# A minibinder for a YCII domain-containing protein

The target is a YCII domain-containing protein from a Rubrivivax species.

Target sequence: MKEFILFMYNDALNAEAANDGEKWDNYFSNLHATGRFDGGSFIGLGLKFQKGQADQMSETDMDGIIRVRAESMAEAKVFLIGNPTYEAGGTVEIRELPRDE

Starting binder: MTEEEARERAIEKARELGASEESQDLVGLAAGIFLRALRSGGITLEEALERIREFAEDLKDVDEDLAEAVLFVAELVKEVERERER

This is the structural model for those sequences.
Amino acid sequence: MKEFILFMYNDALNAEAANDGEKWDNYFSNLHATGRFDGGSFIGLGLKFQKGQADQMSETDMDGIIRVRAESMAEAKVFLIGNPTYEAGGTVEIRELPRDE
Amino acid sequence: MTEEEARERAIEKARELGASEESQDLVGLAAGIFLRALRSGGITLEEALERIREFAEDLKDVDEDLAEAVLFVAELVKEVERERER
């Protein structure tokens, strides 16, 4: 069983739907029911730091993360179903979180 | 039909087609998620069927048995929707 992270971006065509609290409540309830949900969080504004460089504001429009367990990327894609960002036309990026043996 | 029943039928269909245990788990997960999304209003029936078709098409060249099992989820979703209309 691998772990995947979903990054939600603030670029939905239907911003009202993407930010609908009831839709998010339903989506999280469905995630919990799968037994595959490892947690998530809203992501706010950030700063970037690089040794020897001035601090910078983060330029990403990422506004949330969700971690799920799945056997493969194909299985992880199933979690896009009913995701308010995705269903509203926003971008959801999925990446594998590698695990040590 | 309950979610548990739908998952069991989807898994059984995948097993009958000779799909691996991993593929059986994927199909069961998909059945559960599609049903919950439909019932909660997160997607429409038309959207669910479109997503299912896309999943099956992506899998067709990789695992034909899995792709066929995924298409069976579409029949389960349709059956559930017909029950709701009564």
């Amino acid at each position: 069983m691998k772990e995947f992270i979903l990054f939600m971006y603030n670029d939905a065509l239907n911003a009202e739907a993407a930010n609908d609290g009831e839709k998010w409540d339903n989506y999280f309830s469905n995630l919990h029911a799968t037994g595959r949900f490892d947690g998530g969080s809203f992501i706010g504004l950030g700063l970037k730091f690089q040794k020897g460089q001035a601090d910078q504001m983060s330029e990403t429009d990422m506004d949330g993360i969700i971690r799920v367990r799945a056997e493969s990327m194909a299985e992880a894609k199933v979690f896009l179903i009913g995701n308010p960002t995705y269903e509203a036309g926003g971008t959801v990026e999925i990446r594998e979180l590698p695990r040590d043996e | 039909m309950t979610e548990e029943e739908a998952r069991e039928r989807a898994i059984e269909k995948a097993r009958e087609l000779g799909a691996s245990e991993e593929s059986q788990d994927l199909v069961g997960l998909a059945a559960g998620i599609f049903l919950r999304a439909l019932r909660s209003g997160g997607i429409t029936l038309e959207e669910a069927l479109e997503r299912i078709r896309e999943f099956a098409e992506d899998l067709k060249d990789v695992d034909e048995d899995l792709a066929e099992a995924v298409l069976f989820v579409a029949e389960l979703v349709k059956e559930v929707e017909r029950e709701r209309e009564r």

All structures here, and all judgments of whether a mutation changes binding, are computed rather than measured.

## Helix 2 and the adjoining loop

The first mutant changes Phe34 to Leu and Arg36 to Gln in binder helix 2, and is predicted to bind on par with the starting design, which remains the current lead. Leucine preserves the ring's hydrophobic contact with target Ile81. Glutamine stays against target Asn30 but gives up Ala33.

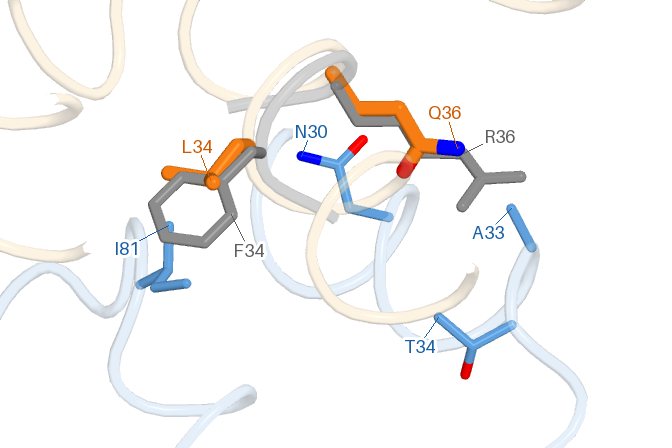
Phe34 to Leu and Arg36 to Gln, with old side chains gray, new ones orange, and target Asn30, Ala33, Thr34 and Ile81 blue. The close-ups each come from a single predicted structure, whose polar contacts are dashed; the text follows the consensus of the predictions, so the two can differ.

Following Gly42 to Ser in the binder's loop, predicted binding is essentially unaltered. Both residues merely graze target Gly82 and Glu87, so the added hydroxyl seems to find no partner.

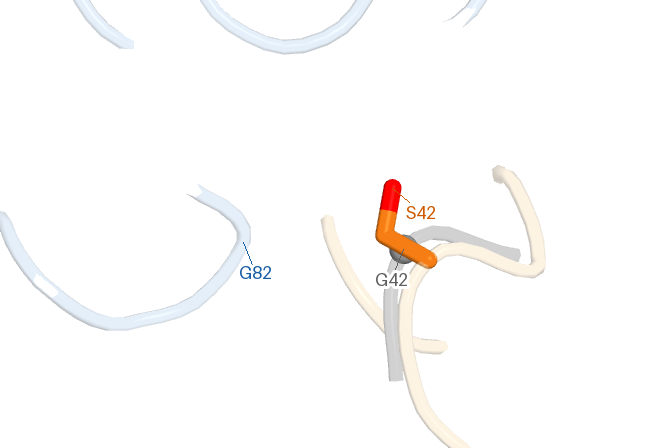
Gly42 to Ser, near target Gly82.

The Phe34 to His mutant is expected to bind more weakly than the current lead. It cannot be placed reliably on the target, so its contacts are unknown. A polar imidazole plausibly suits target Ile81 less well than phenylalanine or leucine does.

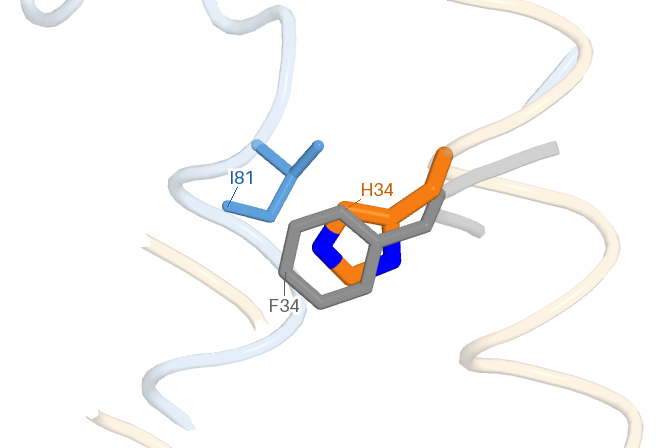
Phe34 to His, near target Ile81.

Computed binding after Arg36 to Leu is about the same. Like glutamine, leucine keeps target Asn30 and loses Ala33, suggesting that the arginine's charge is dispensable.

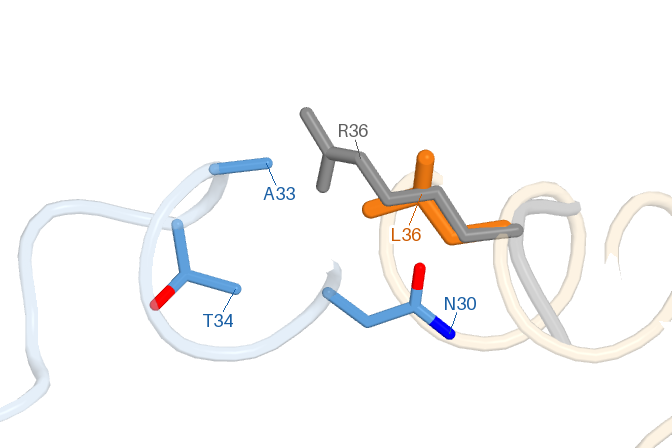
Arg36 to Leu, with target Asn30, Ala33 and Thr34.

## The helix 2 face around target Val78

With Leu26 to Tyr, earlier in helix 2, the binder is predicted to be far tighter and becomes the current lead. Tyrosine retains leucine's contacts with target Ala74 and Glu75, reaches Val78, and adds a backbone hydrogen bond with Glu75. Binder Asp25 also gains a salt bridge to target Arg36, although binder Ala30 leaves target Val78. Broader coverage by the ring may underlie the gain.

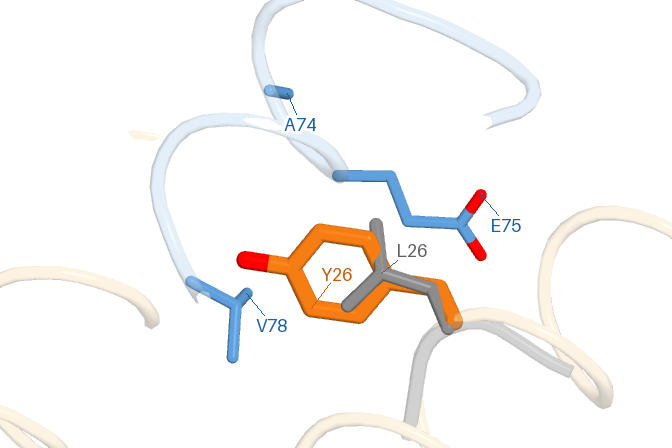
Leu26 to Tyr, with target Ala74, Glu75 and Val78.

Following Ile33 to Met in the same helix, modelled binding is enhanced, and the mutation joins Tyr26 in the current lead. Both side chains meet target Thr34, Val78, Phe79 and Ile81, but flexible, unbranched methionine may fit this largely nonpolar patch better. Binder Leu29 and Ala30 now rest against target Val78, while the salt bridge from binder Asp25 disappears.

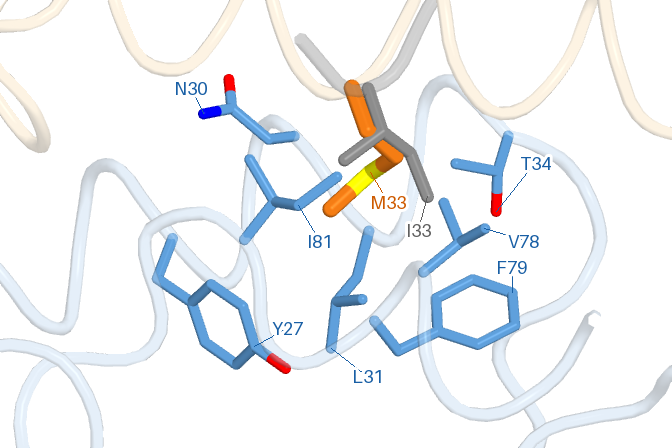
Ile33 to Met, among target residues including Thr34, Val78, Phe79 and Ile81.

The mutant combining Tyr26 to Phe and Ser40 to Lys, both in helix 2, is expected to bind more weakly than the current lead. The ring still touches target Glu75 and Val78, and lysine, like serine, touches target Asn26. However, binder Leu29 loses target Glu75 and Phe79, and binder Ala30 loses Val78. Either mutation could cause this apparent loosening.

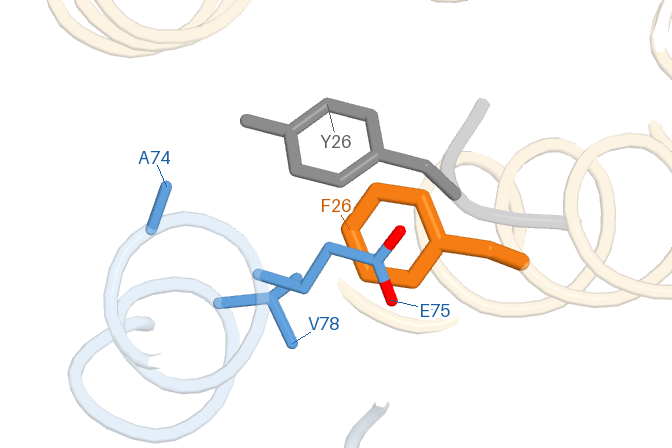
Tyr26 to Phe, with target Ala74, Glu75 and Val78.

Predicted binding after Gly32 to Ile, in helix 2, is far weaker. Neither residue makes a lasting contact with the target, but neighboring Met33 loses target Thr34. The added bulk may disturb how the helix sits, though the contacts hardly explain so large a drop.

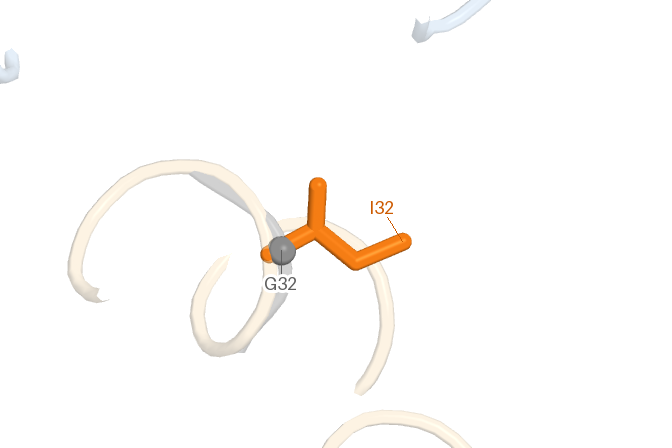
Gly32 to Ile, with no target residue near enough to show.

## The rim and the surface shared by helices 2 and 3

With Glu22 to Ile in helix 2 and Gly42 to Val in the loop, the binder is predicted to be looser than the current lead. Isoleucine replaces a like-charge approach to target Glu71 with packing, and valine settles against target Gly82 and Glu87, which glycine only skims. These seemingly favorable changes leave the loss unexplained.

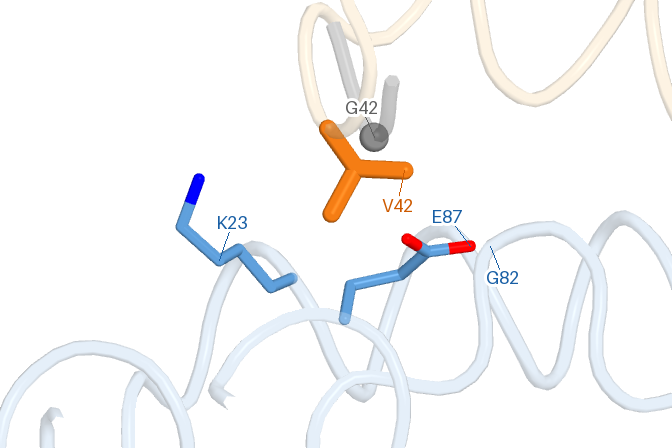
Gly42 to Val, with target Lys23, Gly82 and Glu87.

Following Leu29 to Tyr in helix 2 and Phe55 to Met in helix 3, computed binding is greatly reduced. In the current lead, Leu29 nestles among target Thr34, Arg36, Glu75, Val78 and Phe79, while Phe55 covers target Lys77, Val78 and Ile81. The mutant yields no trustworthy bound arrangement. Tyrosine may be too large for the leucine's niche, but the two mutations cannot be separated.

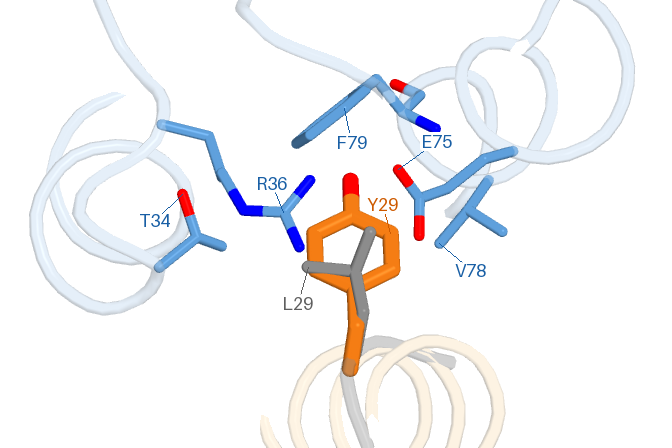
Leu29 to Tyr, overlaid on the earlier design's pose, with target Thr34, Arg36, Glu75, Val78 and Phe79.

The mutant pairing Tyr26 to Phe with Phe55 to Leu is expected to bind on par with the current lead, which is retained. Phe26 keeps target Glu75 and Val78, whereas Leu55 gives up the former ring's contacts and only brushes target Ala74. New contacts from binder Leu59 to target Ala74 and binder Arg51 to target Ile81 may compensate. Tolerance of Phe26 here casts suspicion on Lys40 in the earlier pairing, especially as binder Leu29 and Ala30 shed the same contacts in both.

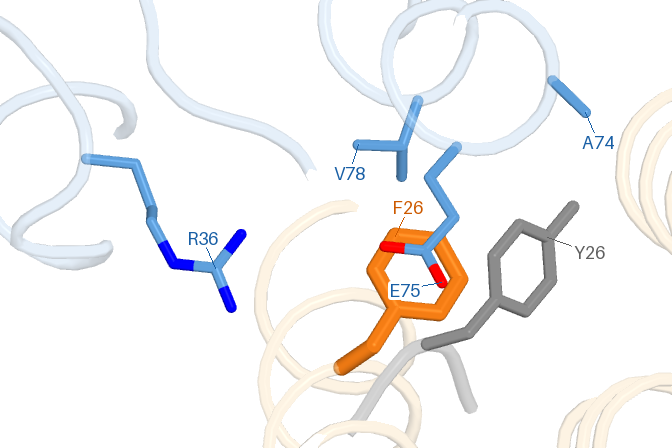
Tyr26 to Phe, with target Arg36, Ala74, Glu75 and Val78.

Modelled binding after Arg36 to Leu in helix 2 and Arg51 to Gln in helix 3 is stronger, and both enter the current lead. Leu36 keeps target Asn30 and Ala33 and adds a backbone hydrogen bond with Asn30, which also gains a hydrogen bond from binder Ser40. Gln51 exchanges a salt bridge with target Glu87 for a hydrogen bond and leaves target Tyr86. Leu36 alone is neutral in the starting design, so the gain may depend on Gln51 or on the combined setting.

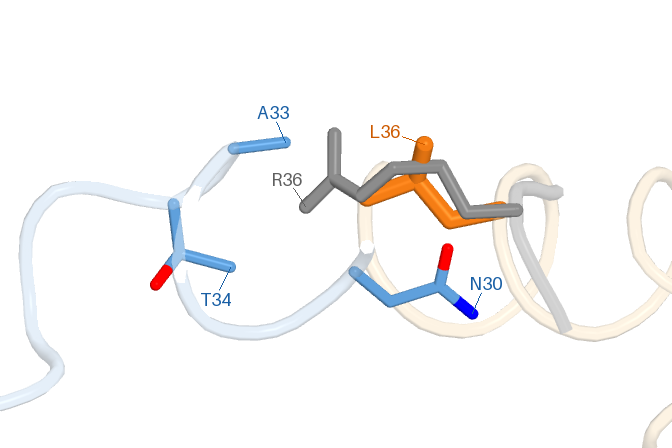
Arg36 to Leu, with target Asn30, Ala33 and Thr34.

With Tyr26 to Val and Gln51 to Glu, the binder is predicted to be looser than the current lead. Valine touches target Ala74 and Glu75 but falls short of Val78. Glutamate replaces the hydrogen bond to target Glu87 with a close pairing of negative charges, and binder Phe55 loses target Lys77 and Ile81. Both reduced packing and repulsion could contribute.

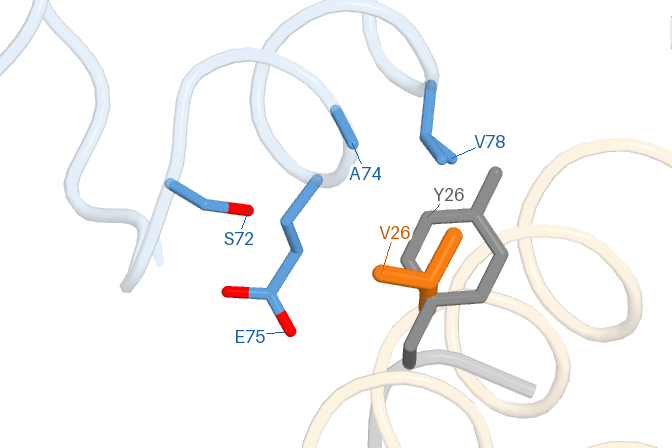
Tyr26 to Val, with target Ser72, Ala74, Glu75 and Val78.

Following Met33 to Ala and Gln51 to Leu, computed binding is sharply reduced. Alanine keeps only target Ile81, abandoning Thr34, Val78 and Phe79. Leucine cannot make the hydrogen bond to target Glu87 and scarcely reaches Tyr86, and the hydrogen bonds to target Asn30 vanish too. A hollow in the interface is a plausible cause, though neither mutation is isolated.

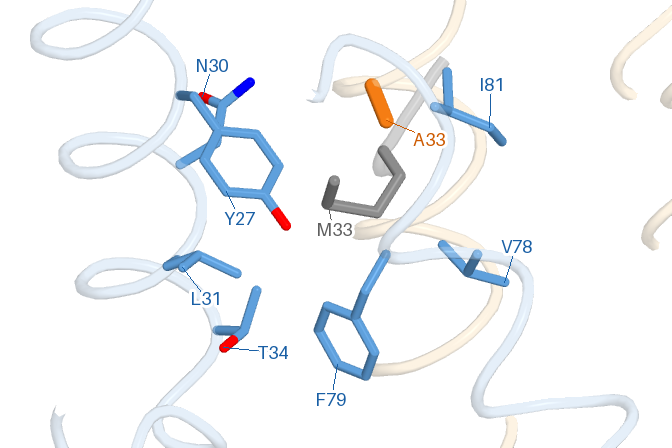
Met33 to Ala, among target residues including Thr34, Val78, Phe79 and Ile81.

## Around the target's charged edges

The mutant carrying Phe34 to Met in helix 2 and Asp58 to Glu in helix 3 is expected to bind far more weakly than the current lead. Methionine still meets target Ile81, and glutamate preserves the salt bridge to target Lys77. Binder Phe55 loses target Val78, while binder Ala37 gains Ile81. Such modest shifts do not account for the size of the loss.

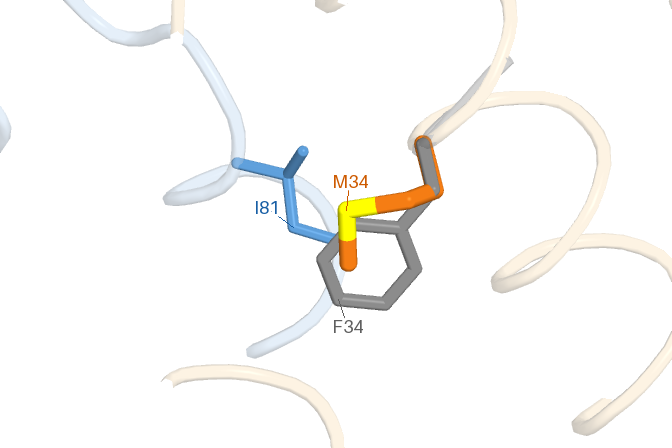
Phe34 to Met, near target Ile81.

Predicted binding after Glu22 to Leu in helix 2 and Gly41 to Asp in the loop is about the same, so neither is kept. Leucine turns a glancing contact with target Glu71 into closer packing. Aspartate, like glycine, only grazes target Lys23 and forms no salt bridge.

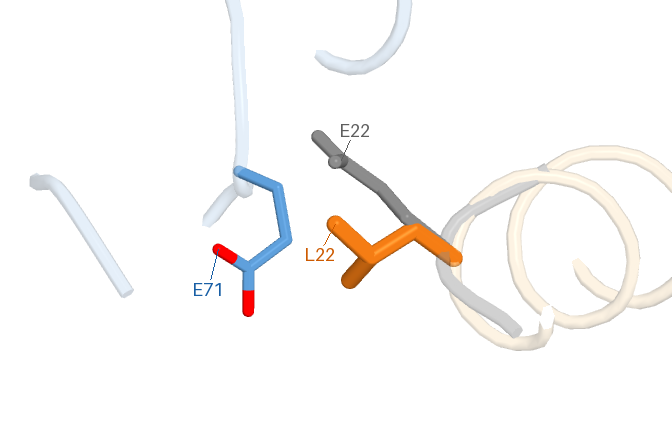
Glu22 to Leu, near target Glu71.

## The interface as a whole

The best design carries Leu26 to Tyr, Ile33 to Met, Arg36 to Leu and Arg51 to Gln. Its interface is modelled with confidence, and it is predicted to bind far better than the starting design.

Final binder: MTEEEARERAIEKARELGASEESQDYVGLAAGMFLLALRSGGITLEEALEQIREFAEDLKDVDEDLAEAVLFVAELVKEVERERER

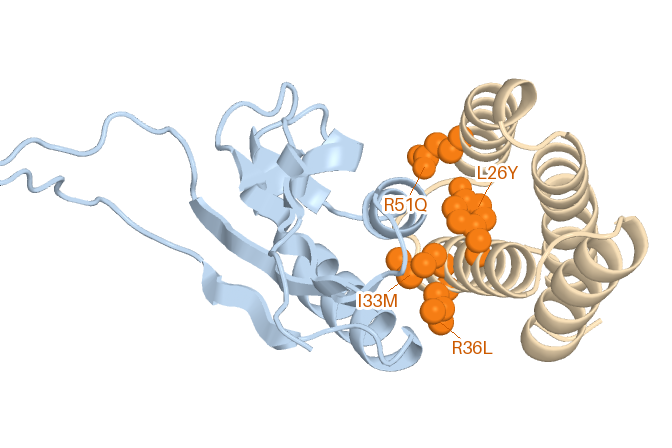
The final complex, with the target pale blue, the binder pale orange and the mutated side chains as orange spheres.

The predictions favor a binder that covers target Val78, Phe79 and Ile81 with closely fitted, largely nonpolar side chains: an aromatic ring at 26, leucine at 29 and methionine at 33, supported by Ala30, Phe34 and Phe55. Around this core, they favor binder Leu36 and Ser40 engaging target Asn30, a neutral hydrogen-bonding glutamine at 51 facing target Glu87, and binder Asp58 paired with target Lys77.

They disfavor histidine at binder position 34 and bulky isoleucine at 32. Paired mutations also warn, less conclusively, against small residues at 26 or 33, tyrosine at 29, negative charge at 51, and even the conservative combination of Met34 and Glu58. Extra hydrophobic contact at the rim, through positions 22 and 42, brings no predicted benefit in the combinations tried.